An antibody Fv against an ALF repeat-containing protein

The starting design was an antibody Fv set against a largely helical surface of an ALF repeat-containing protein from Streptomyces monomycini, possibly a single domain of it. All structures and binding effects described here were predicted by computation, and none was measured.

Target sequence: MAGLLGTGPAIAAESADPGDAARRRSLVLDYWTVGGAGVKAAAEQALTGSDEDVDRFFAEKGSLAYDDNYVVASRMIGAGGPAVREAAKTALKASKRDNPEPLSTFLQDGWQAPLRQDNEVEASKVINFGGYG

Starting design: VH: EVQLQESGPSLVKPSQTLSLTCSVTGDSVTDLDRSWIRKFPGNKLEYMGYINLNGYTNYHPSLKSRISITRDTSKNQYYLQLNSVTTEDTATYYCASGQPFVWGAGTTVTVSS VL: DIVLTQSPATLSVTPGDSVSLSCRASQSIGDYLHWYQQKSHESPRLLIKYASIRASGIPSRFSGSGSGTDFTLSINSVETEDFGMYFCQQDLFPPLTFGGGTKLEIK

Computed backbone of the complex, before any changes:
């Protein structure tokens, strides 16, 4: 579910209260739990760091989440079959940091139909075109 | 199949701007991440940066103040600009695309007075 | 930045030997590690993608393994055309980075 983290503005609390600091670290742990590689790495740095490190995490988490999704979609382009590759390109082209939903929707659900199409084409080649093309 | 070909000057004077072109065939320039990579004398590779499918750029921090990567979809090309070059920018410059990279042929640029 | 440390810097071998080249990442990069070969006067060529997947057209004597921080490129029975530079590269965390390279040379 990496694509569902923080694409909107980071509305981090600016409070310095001790209870607020503990609550903010609890939120960082929530992001770690569901985040992709970049979000997890930054969350780990924040959880073992200072309040300034936590501030940095909240400022950066949306960009990190977008980048994590981009990396996953890029792998689908680099390693996927034709239908998955084209669908991933379409999702990436339609997405921006301030409008990430085409990418996040694709990674959540939208990849499944093109993968089935690629699998069906591959199965058809084995059955129907076994030695001649 | 994507093919990449670099073009530009082979000699640039210190303090000038190095400008290189990558011509793309086999796909649209917006279809993949488009990168510039250089190899220094001594066989060390440096990733310089990219422009991605939706036009966002990402630059190596050491180059951020003087690098620009752009593209032109009508010509199917993307470009490197490197400002204020010194002799330390002498290298073979490659365009590269996608992940993992598909590489161009490379072009050697010497920075010398 | 993710630092990729390749070792050894140079590996001198006789054709027919089997060798392993190491790449170690400064933090976990999962399996987002690629291996390239660069022979003299040529552009780099992709050998292994995502730590262990051989690229199309690459001979089966090349294989990759590892995940997280420690990665290995193995060449069984080195052939004369295998001499050259080998680089690892990661693409999980911006900026993308390369290892310093291993030179495979004839003994």
């Amino acid at each position: 579910m990496a694509g569902l983290l923080g694409t909107g503005p980071a509305i981090a609390a600016e409070s310095a209260d001790p209870g607020d600091a503990a609550r903010r670290r609890s939120l960082v742990l929530d992001y770690w739990t569901v985040g992709g590689a970049g979000v997890k790495a930054a969350a780990e740095q924040a959880l073992t760091g200072s309040d300034e490190d936590v501030d940095r995490f909240f400022a950066e988490k949306g960009s990190l989440a977008y980048d994590d999704n981009y990396v996953v979609a890029s792998r689908m382009i680099g390693a996927g079959g034709p239908a998955v590759r084209e669908a991933a390109k379409t999702a990436l082209k339609a997405s921006k940091r301030d409008n990430p939903e085409p990418l996040s929707t694709f990674l959540q659900d939208g990849w499944q139909a093109p993968l089935r199409q690629d699998n069906e084409v591959e199965a058809s080649k084995v059955i129907n075109f076994g030695g001649y093309g | 199949e994507v093919q990449l070909q670099e073009s530009g000057p082979s000699l640039v004077k210190p303090s000038q701007t190095l400008s290189l072109t990558c011509s793309v065939t086999g796909d649209s320039v917006t279809d993949l991440d488009r990168s510039w990579i250089r190899k220094f004398p001594g066989n060390k590779l440096e990733y310089m940066g990219y422009i991605n499918l939706n036009g966002y750029t990402n630059y190596h921090p050491s180059l951020k103040s003087r690098i620009s990567i752009t593209r032109d979809t009508s010509k199917n090309q993307y470009y490197l600009q490197l400002n204020s070059v010194t002799t330390e920018d002498t290298a073979t410059y490659y365009c590269a695309s996608g992940q993992p990279f598909v590489w161009g042929a490379g072009t050697t640029v010497t920075v010398s007075s | 930045d993710i630092v990729l440390t390749q070792s050894p810097a140079t590996l001198s071998v006789t054709p027919g030997d089997s060798v392993s080249l190491s790449c170690r990442a400064s933090q976990s990069i999962g399996d987002y590690l690629h291996w390239y070969q660069q022979k003299s006067h040529e552009s780099p060529r992709l050998l292994i993608k995502y730590a262990s997947i051989r690229a199309s057209g690459i001979p089966s004597r090349f294989s990759g393994s590892g995940s997280g921080t420690d990665f290995t490129l193995s060449i069984n029975s080195v052939e004369t055309e295998d001499f050259g530079m080998y680089f690892c590269q990661q693409d999980l965390f911006p900026p993308l980075t390369f290892g310093g390279g291993t030179k495979l040379e004839i003994k």

Numbering runs sequentially along each chain, and antibody residues are marked heavy or light. Heavy CDR-H1 and CDR-H2 lay over the target's Y66, Y70 and the lysine-rich stretch from K89 to R97, where heavy D31 formed a salt bridge with K93. The light chain covered the target's A37, G38, A41 and V71, and light D31 paired with its R75. Each trial modified the best design so far, called the parent sequence.

Trial 1. In light Y32F + light F93Y, the CDR-L1 tyrosine had rested against target V71 and R75, and the CDR-L3 phenylalanine against A37, G38 and A41. One would expect this variant to bind far more weakly than the parent sequence. It could not be placed reliably on the target. An added hydroxyl may suit the nonpolar alanine-glycine patch poorly, but neither substitution was tested alone.

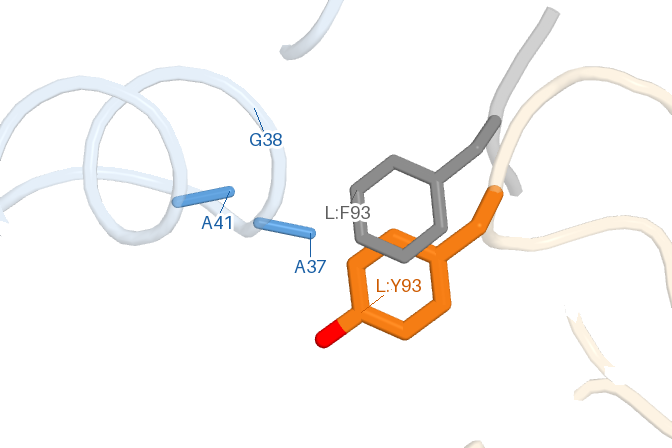
Light F93Y by target A37, G38 and A41, with the old side chain gray, the new one orange and target residues blue. Here and below, any dashes link polar atoms that lie close in one sampled model; the text counts only contacts that most of the models share.

Trial 2. Heavy N52R + light D91Y replaced a CDR-H2 asparagine touching target Y70 and a CDR-L3 aspartate that grazed V71. The predicted effect was to strengthen binding, and both substitutions entered the parent sequence. Heavy R52 kept the Y70 contact and formed a salt bridge with target D67, although it approached the like-charged R97. Light Y91 settled against V71. The new ion pair, the removal of a charge beside valine, or both may have helped.

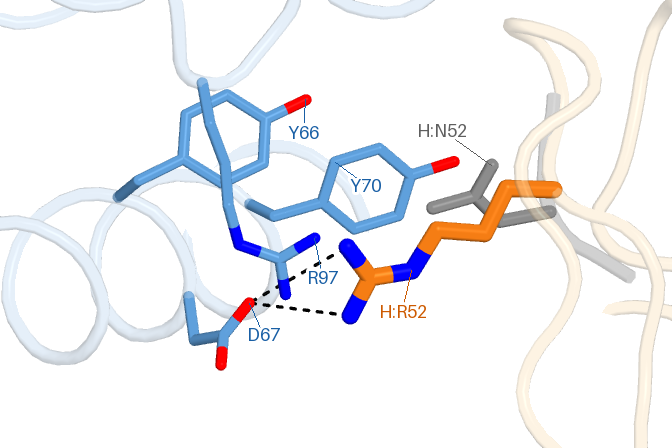
Heavy N52R with target Y66, D67, Y70 and R97.

Trial 3. Next came heavy Y56W + light Y32F + light F93I. Heavy Y56 had touched target K96 and hydrogen-bonded to the R97 backbone, light Y32 had met V71, and light F93 had covered G38 and A41. The variant was predicted to bind about as well as the parent sequence, which was retained. Heavy W56 kept K96 but lost the hydrogen bond, light F32 added R75, and light I93 shifted to A37 and G38. Gains and losses may have cancelled.

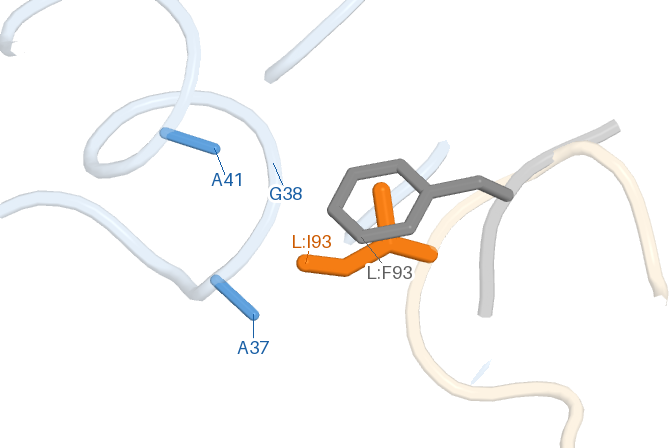
Light F93I with target A37, G38 and A41.

Trial 4. Heavy N54Y + heavy Y56I altered two CDR-H2 residues. The asparagine had touched target K93 and hydrogen-bonded to Y66 and the S95 backbone, while the tyrosine had engaged K96 and R97. Much weaker binding would be expected than for the parent sequence. Heavy Y54 leaned on Y66, Y70 and K93, and heavy I56 found no lasting partner. Ring packing apparently could not replace the hydrogen bonds to the target's loop.

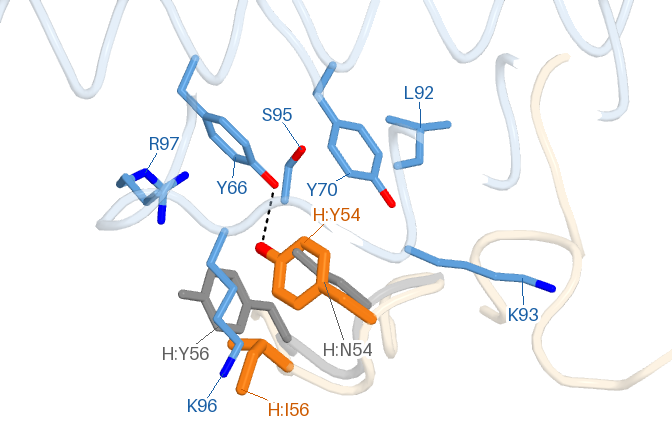
Heavy N54Y + heavy Y56I with target Y66, Y70, K93 and S95 to R97.

Trial 5. Heavy T30A + light Y91K changed a CDR-H1 threonine that only brushed target K93 and the tyrosine lying against V71. Binding was predicted to weaken. Both new residues kept those contacts, and the light chain gained others, but heavy N54 lost its bond to target Y66 and light Y50 left A79. A positive charge beside V71 and near R75 was a plausible liability.

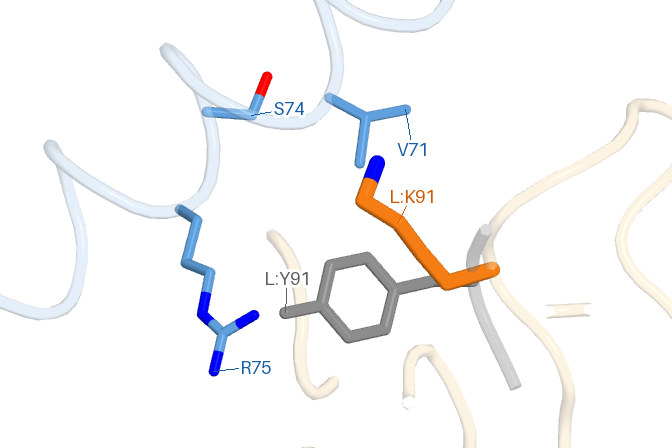
Light Y91K with target V71, S74 and R75.

Trial 6. Heavy D31S + heavy N54Y + light Y50V removed the aspartate that touched target K89 and paired with K93, the asparagine bonded to Y66 and S95, and a CDR-L2 tyrosine against R75 and A79. Relative to the parent sequence, this variant was expected to bind far worse. No dependable binding arrangement emerged. Heavy N54Y, shared with trial 4, was a suspect, though losing the acid or the ring could also have contributed.

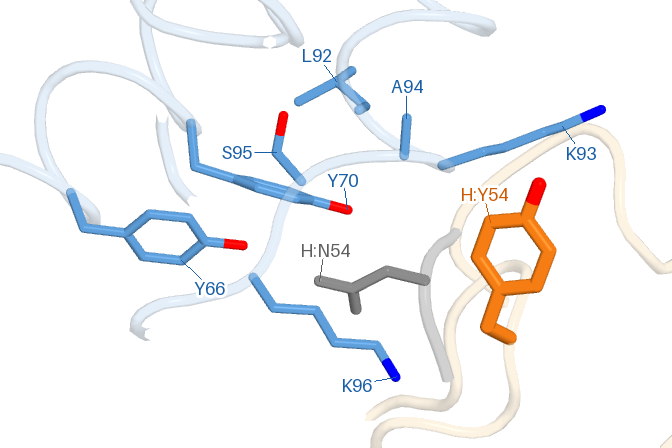
Heavy N54Y, overlaid on the parent's pose, with target Y66, Y70 and L92 to K96.

Trial 7. In light I53E + light Y91S, the CDR-L2 isoleucine had made no stable target contact, and the tyrosine had rested on V71. One would expect tighter binding, and this variant became the parent sequence. Light E53 formed a salt bridge with target R75, and heavy D31 gained one with K89, while light S91 merely skimmed V71. Better charge pairing was the likeliest explanation. Neither the ring at light 91 nor heavy N54's bond to target Y66, also lost here, appeared essential.

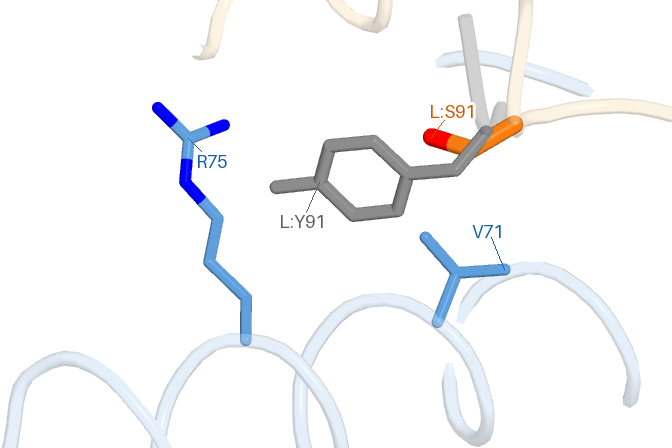
Light Y91S with target V71 and R75.

Trial 8. Heavy D31L + light S91T replaced the aspartate bridging target K89 and K93 and the serine at the edge of V71. The computed effect was a severe weakening of binding, and the complex had no trustworthy geometry. Leucine cannot offset two lysine charges, which made it the likelier cause, although the threonine's extra methyl group was not excluded.

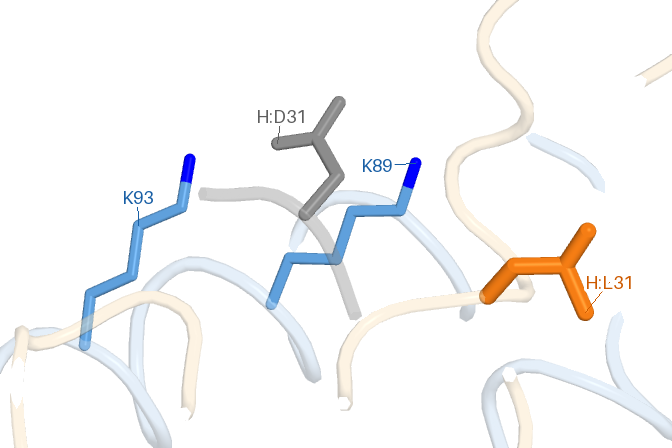
Heavy D31L, overlaid on the parent's pose, with target K89 and K93.

Trial 9. Heavy L53W + light Y32W + light F93L came next. Heavy L53 had nestled among target K89, L92 and K93, its backbone bonded to Y70. Light Y32 had touched A37 and V71, and light F93 had touched G38 and A41. The variant was predicted to bind much worse than the parent sequence. Its position on the target was uncertain, so crowding by the two tryptophans remained only a conjecture.

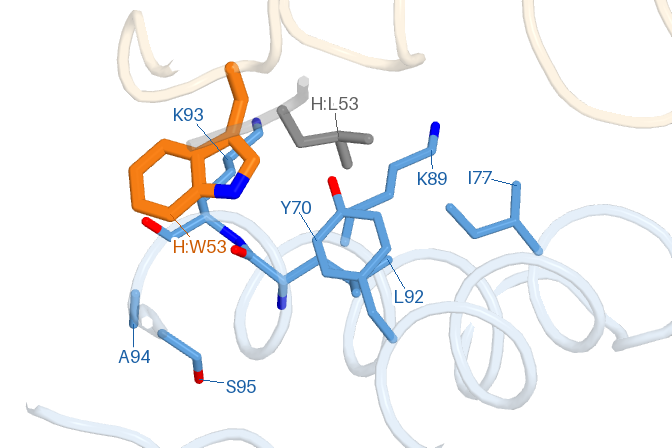
Heavy L53W, overlaid on the parent's pose, with target Y70, I77, K89, L92 and K93.

Trial 10. Light S28Y + light Y50E changed a CDR-L1 serine against target A41 and the tyrosine alongside R75. Weaker binding would be expected than for the parent sequence. Light Y28 held no consistent contact. Light E50 formed a salt bridge with R75, but light E53 lost its own. The added acid seemed only to exchange one ion pair for another, while the serine's contact was forfeited.

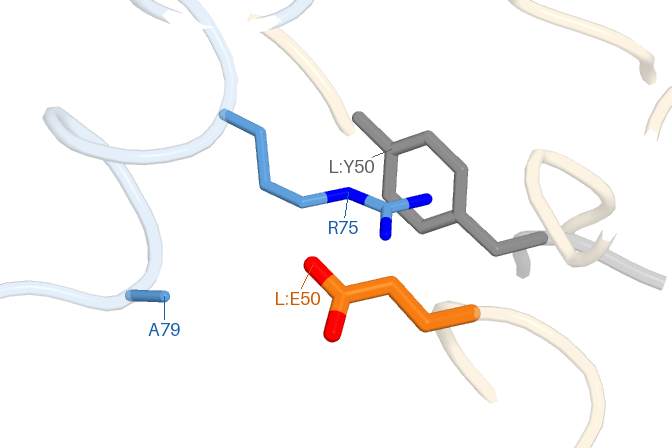
Light Y50E with target R75 and A79.

Trial 11. Light Y32F + light L92M involved the tyrosine touching target A37 and V71 and a CDR-L3 leucine over A37 and G38. Together they were predicted to weaken binding. Light F32 traded A37 for R75, and light M92 kept only A37. Light F93 slid from A41 toward A37, and heavy D31 lost its salt bridge with K89. Small changes in shape may have shifted the seating of both chains.

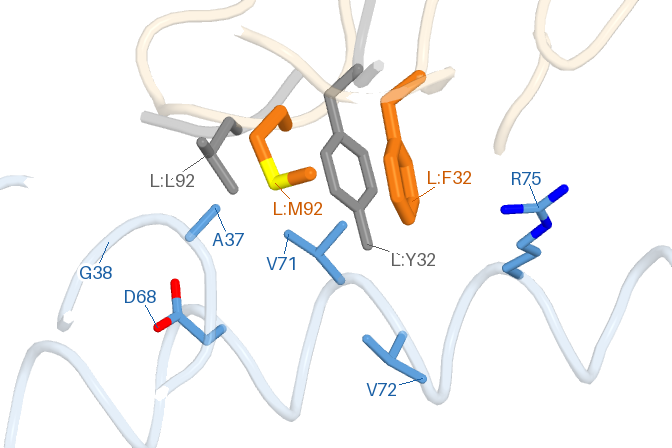
Light Y32F + light L92M with target A37, G38, V71 and R75.

Trial 12. Heavy Y56H + heavy P100Y + light P94A altered CDR-H2, CDR-H3 and CDR-L3 residues that had no persistent target contact in the parent sequence. Relative to that sequence, the variant was predicted to bind better, and all three substitutions were carried forward. Heavy Y100 grazed target G78 and heavy Q99 gained a contact with S74, while heavy H56 and light A94 stayed unengaged. These contacts explained little, though replacing prolines may have let the loops settle differently.

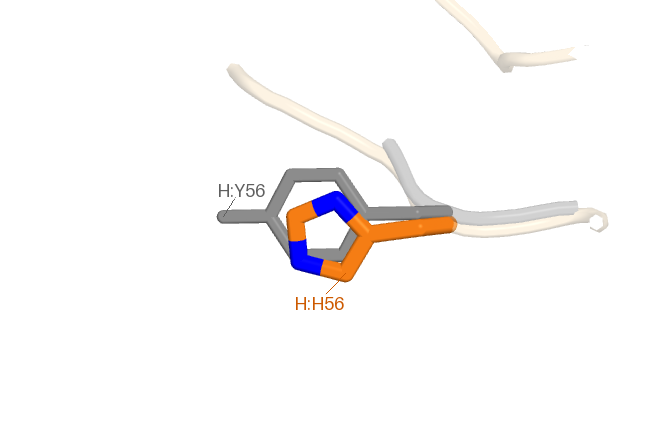
Heavy Y56H, with no target residue near enough to be drawn.

Trial 13. Heavy L53V + light F93P replaced the leucine among target K89, L92 and K93 and the phenylalanine over G38 and A41. One would expect far weaker binding than for the parent sequence. Heavy V53 kept its backbone bond to Y70 but no longer reached K89. Light P93 fell out of contact, and light L92 lost G38. Both smaller side chains probably left nonpolar surface uncovered.

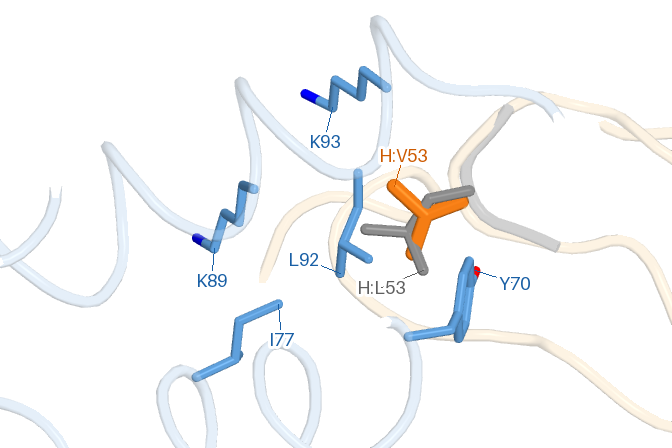
Heavy L53V with target Y70, I77, K89, L92 and K93.

Trial 14. Light Y50F + light S91R + light F93I changed the tyrosine against target R75, the serine bordering V71 and the phenylalanine over G38 and A41. The modelled effect was to weaken binding greatly. Light F50 stayed against R75, light R91 hardly met V71, and light I93 only skimmed A41. Because light F93I had been tolerated within trial 3, suspicion leaned toward the arginine, which echoed the lysine of trial 5.

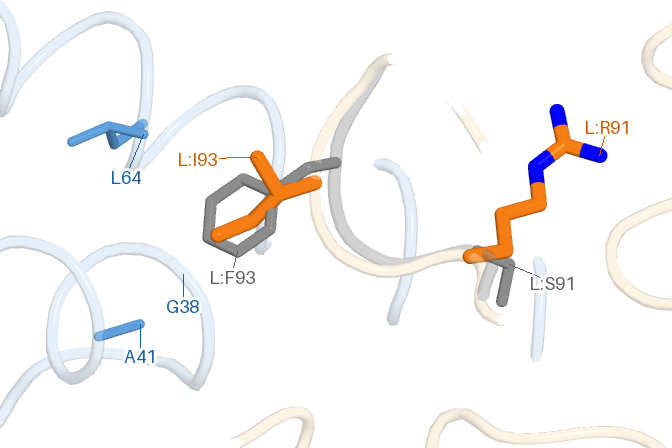
Light F93I + light S91R with target G38, A41 and L64.

The best design was that of trial 12, predicted to bind far better than the start through a confidently modelled interface. Its substitutions from the starting design were heavy N52R + heavy Y56H + heavy P100Y + light I53E + light D91S + light P94A.

Final design: VH: EVQLQESGPSLVKPSQTLSLTCSVTGDSVTDLDRSWIRKFPGNKLEYMGYIRLNGHTNYHPSLKSRISITRDTSKNQYYLQLNSVTTEDTATYYCASGQYFVWGAGTTVTVSS VL: DIVLTQSPATLSVTPGDSVSLSCRASQSIGDYLHWYQQKSHESPRLLIKYASERASGIPSRFSGSGSGTDFTLSINSVETEDFGMYFCQQSLFAPLTFGGGTKLEIK

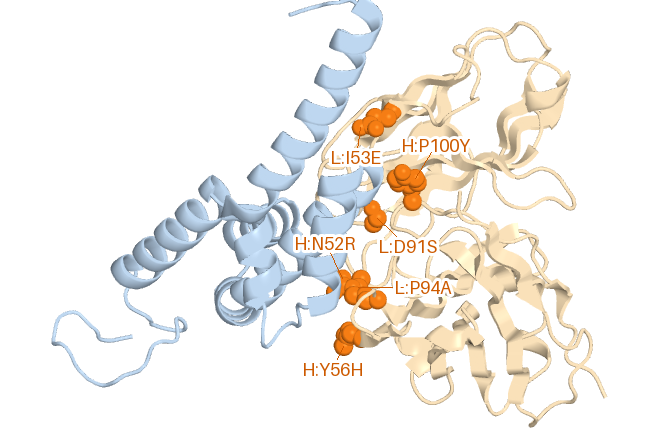
The whole final complex, with the target pale blue, the antibody pale orange and side chains that differ from the start as orange spheres.

The predictions favored acids facing the target's basic residues: heavy D31 at K89 and K93, and light D31 and light E53 at R75, with the ring of light Y50 alongside. They also favored a medium aliphatic side chain at heavy 53 against target L92, and a compact hydrogen-bonding one at heavy 54 by the S95 backbone. Heavy D33 and heavy R52 held target Y70, although the arginine's salt bridge with D67 was absent from the final model. Light Y32, L92 and F93 supplied broad nonpolar cover for target A37, G38, A41 and V71.

The predictions argued against removing the acid at heavy 31, placing large rings at heavy 53 or 54, putting a positive charge at light 91, or using proline at light 93. Since substitutions were always tried in combination, each of these preferences remained an inference.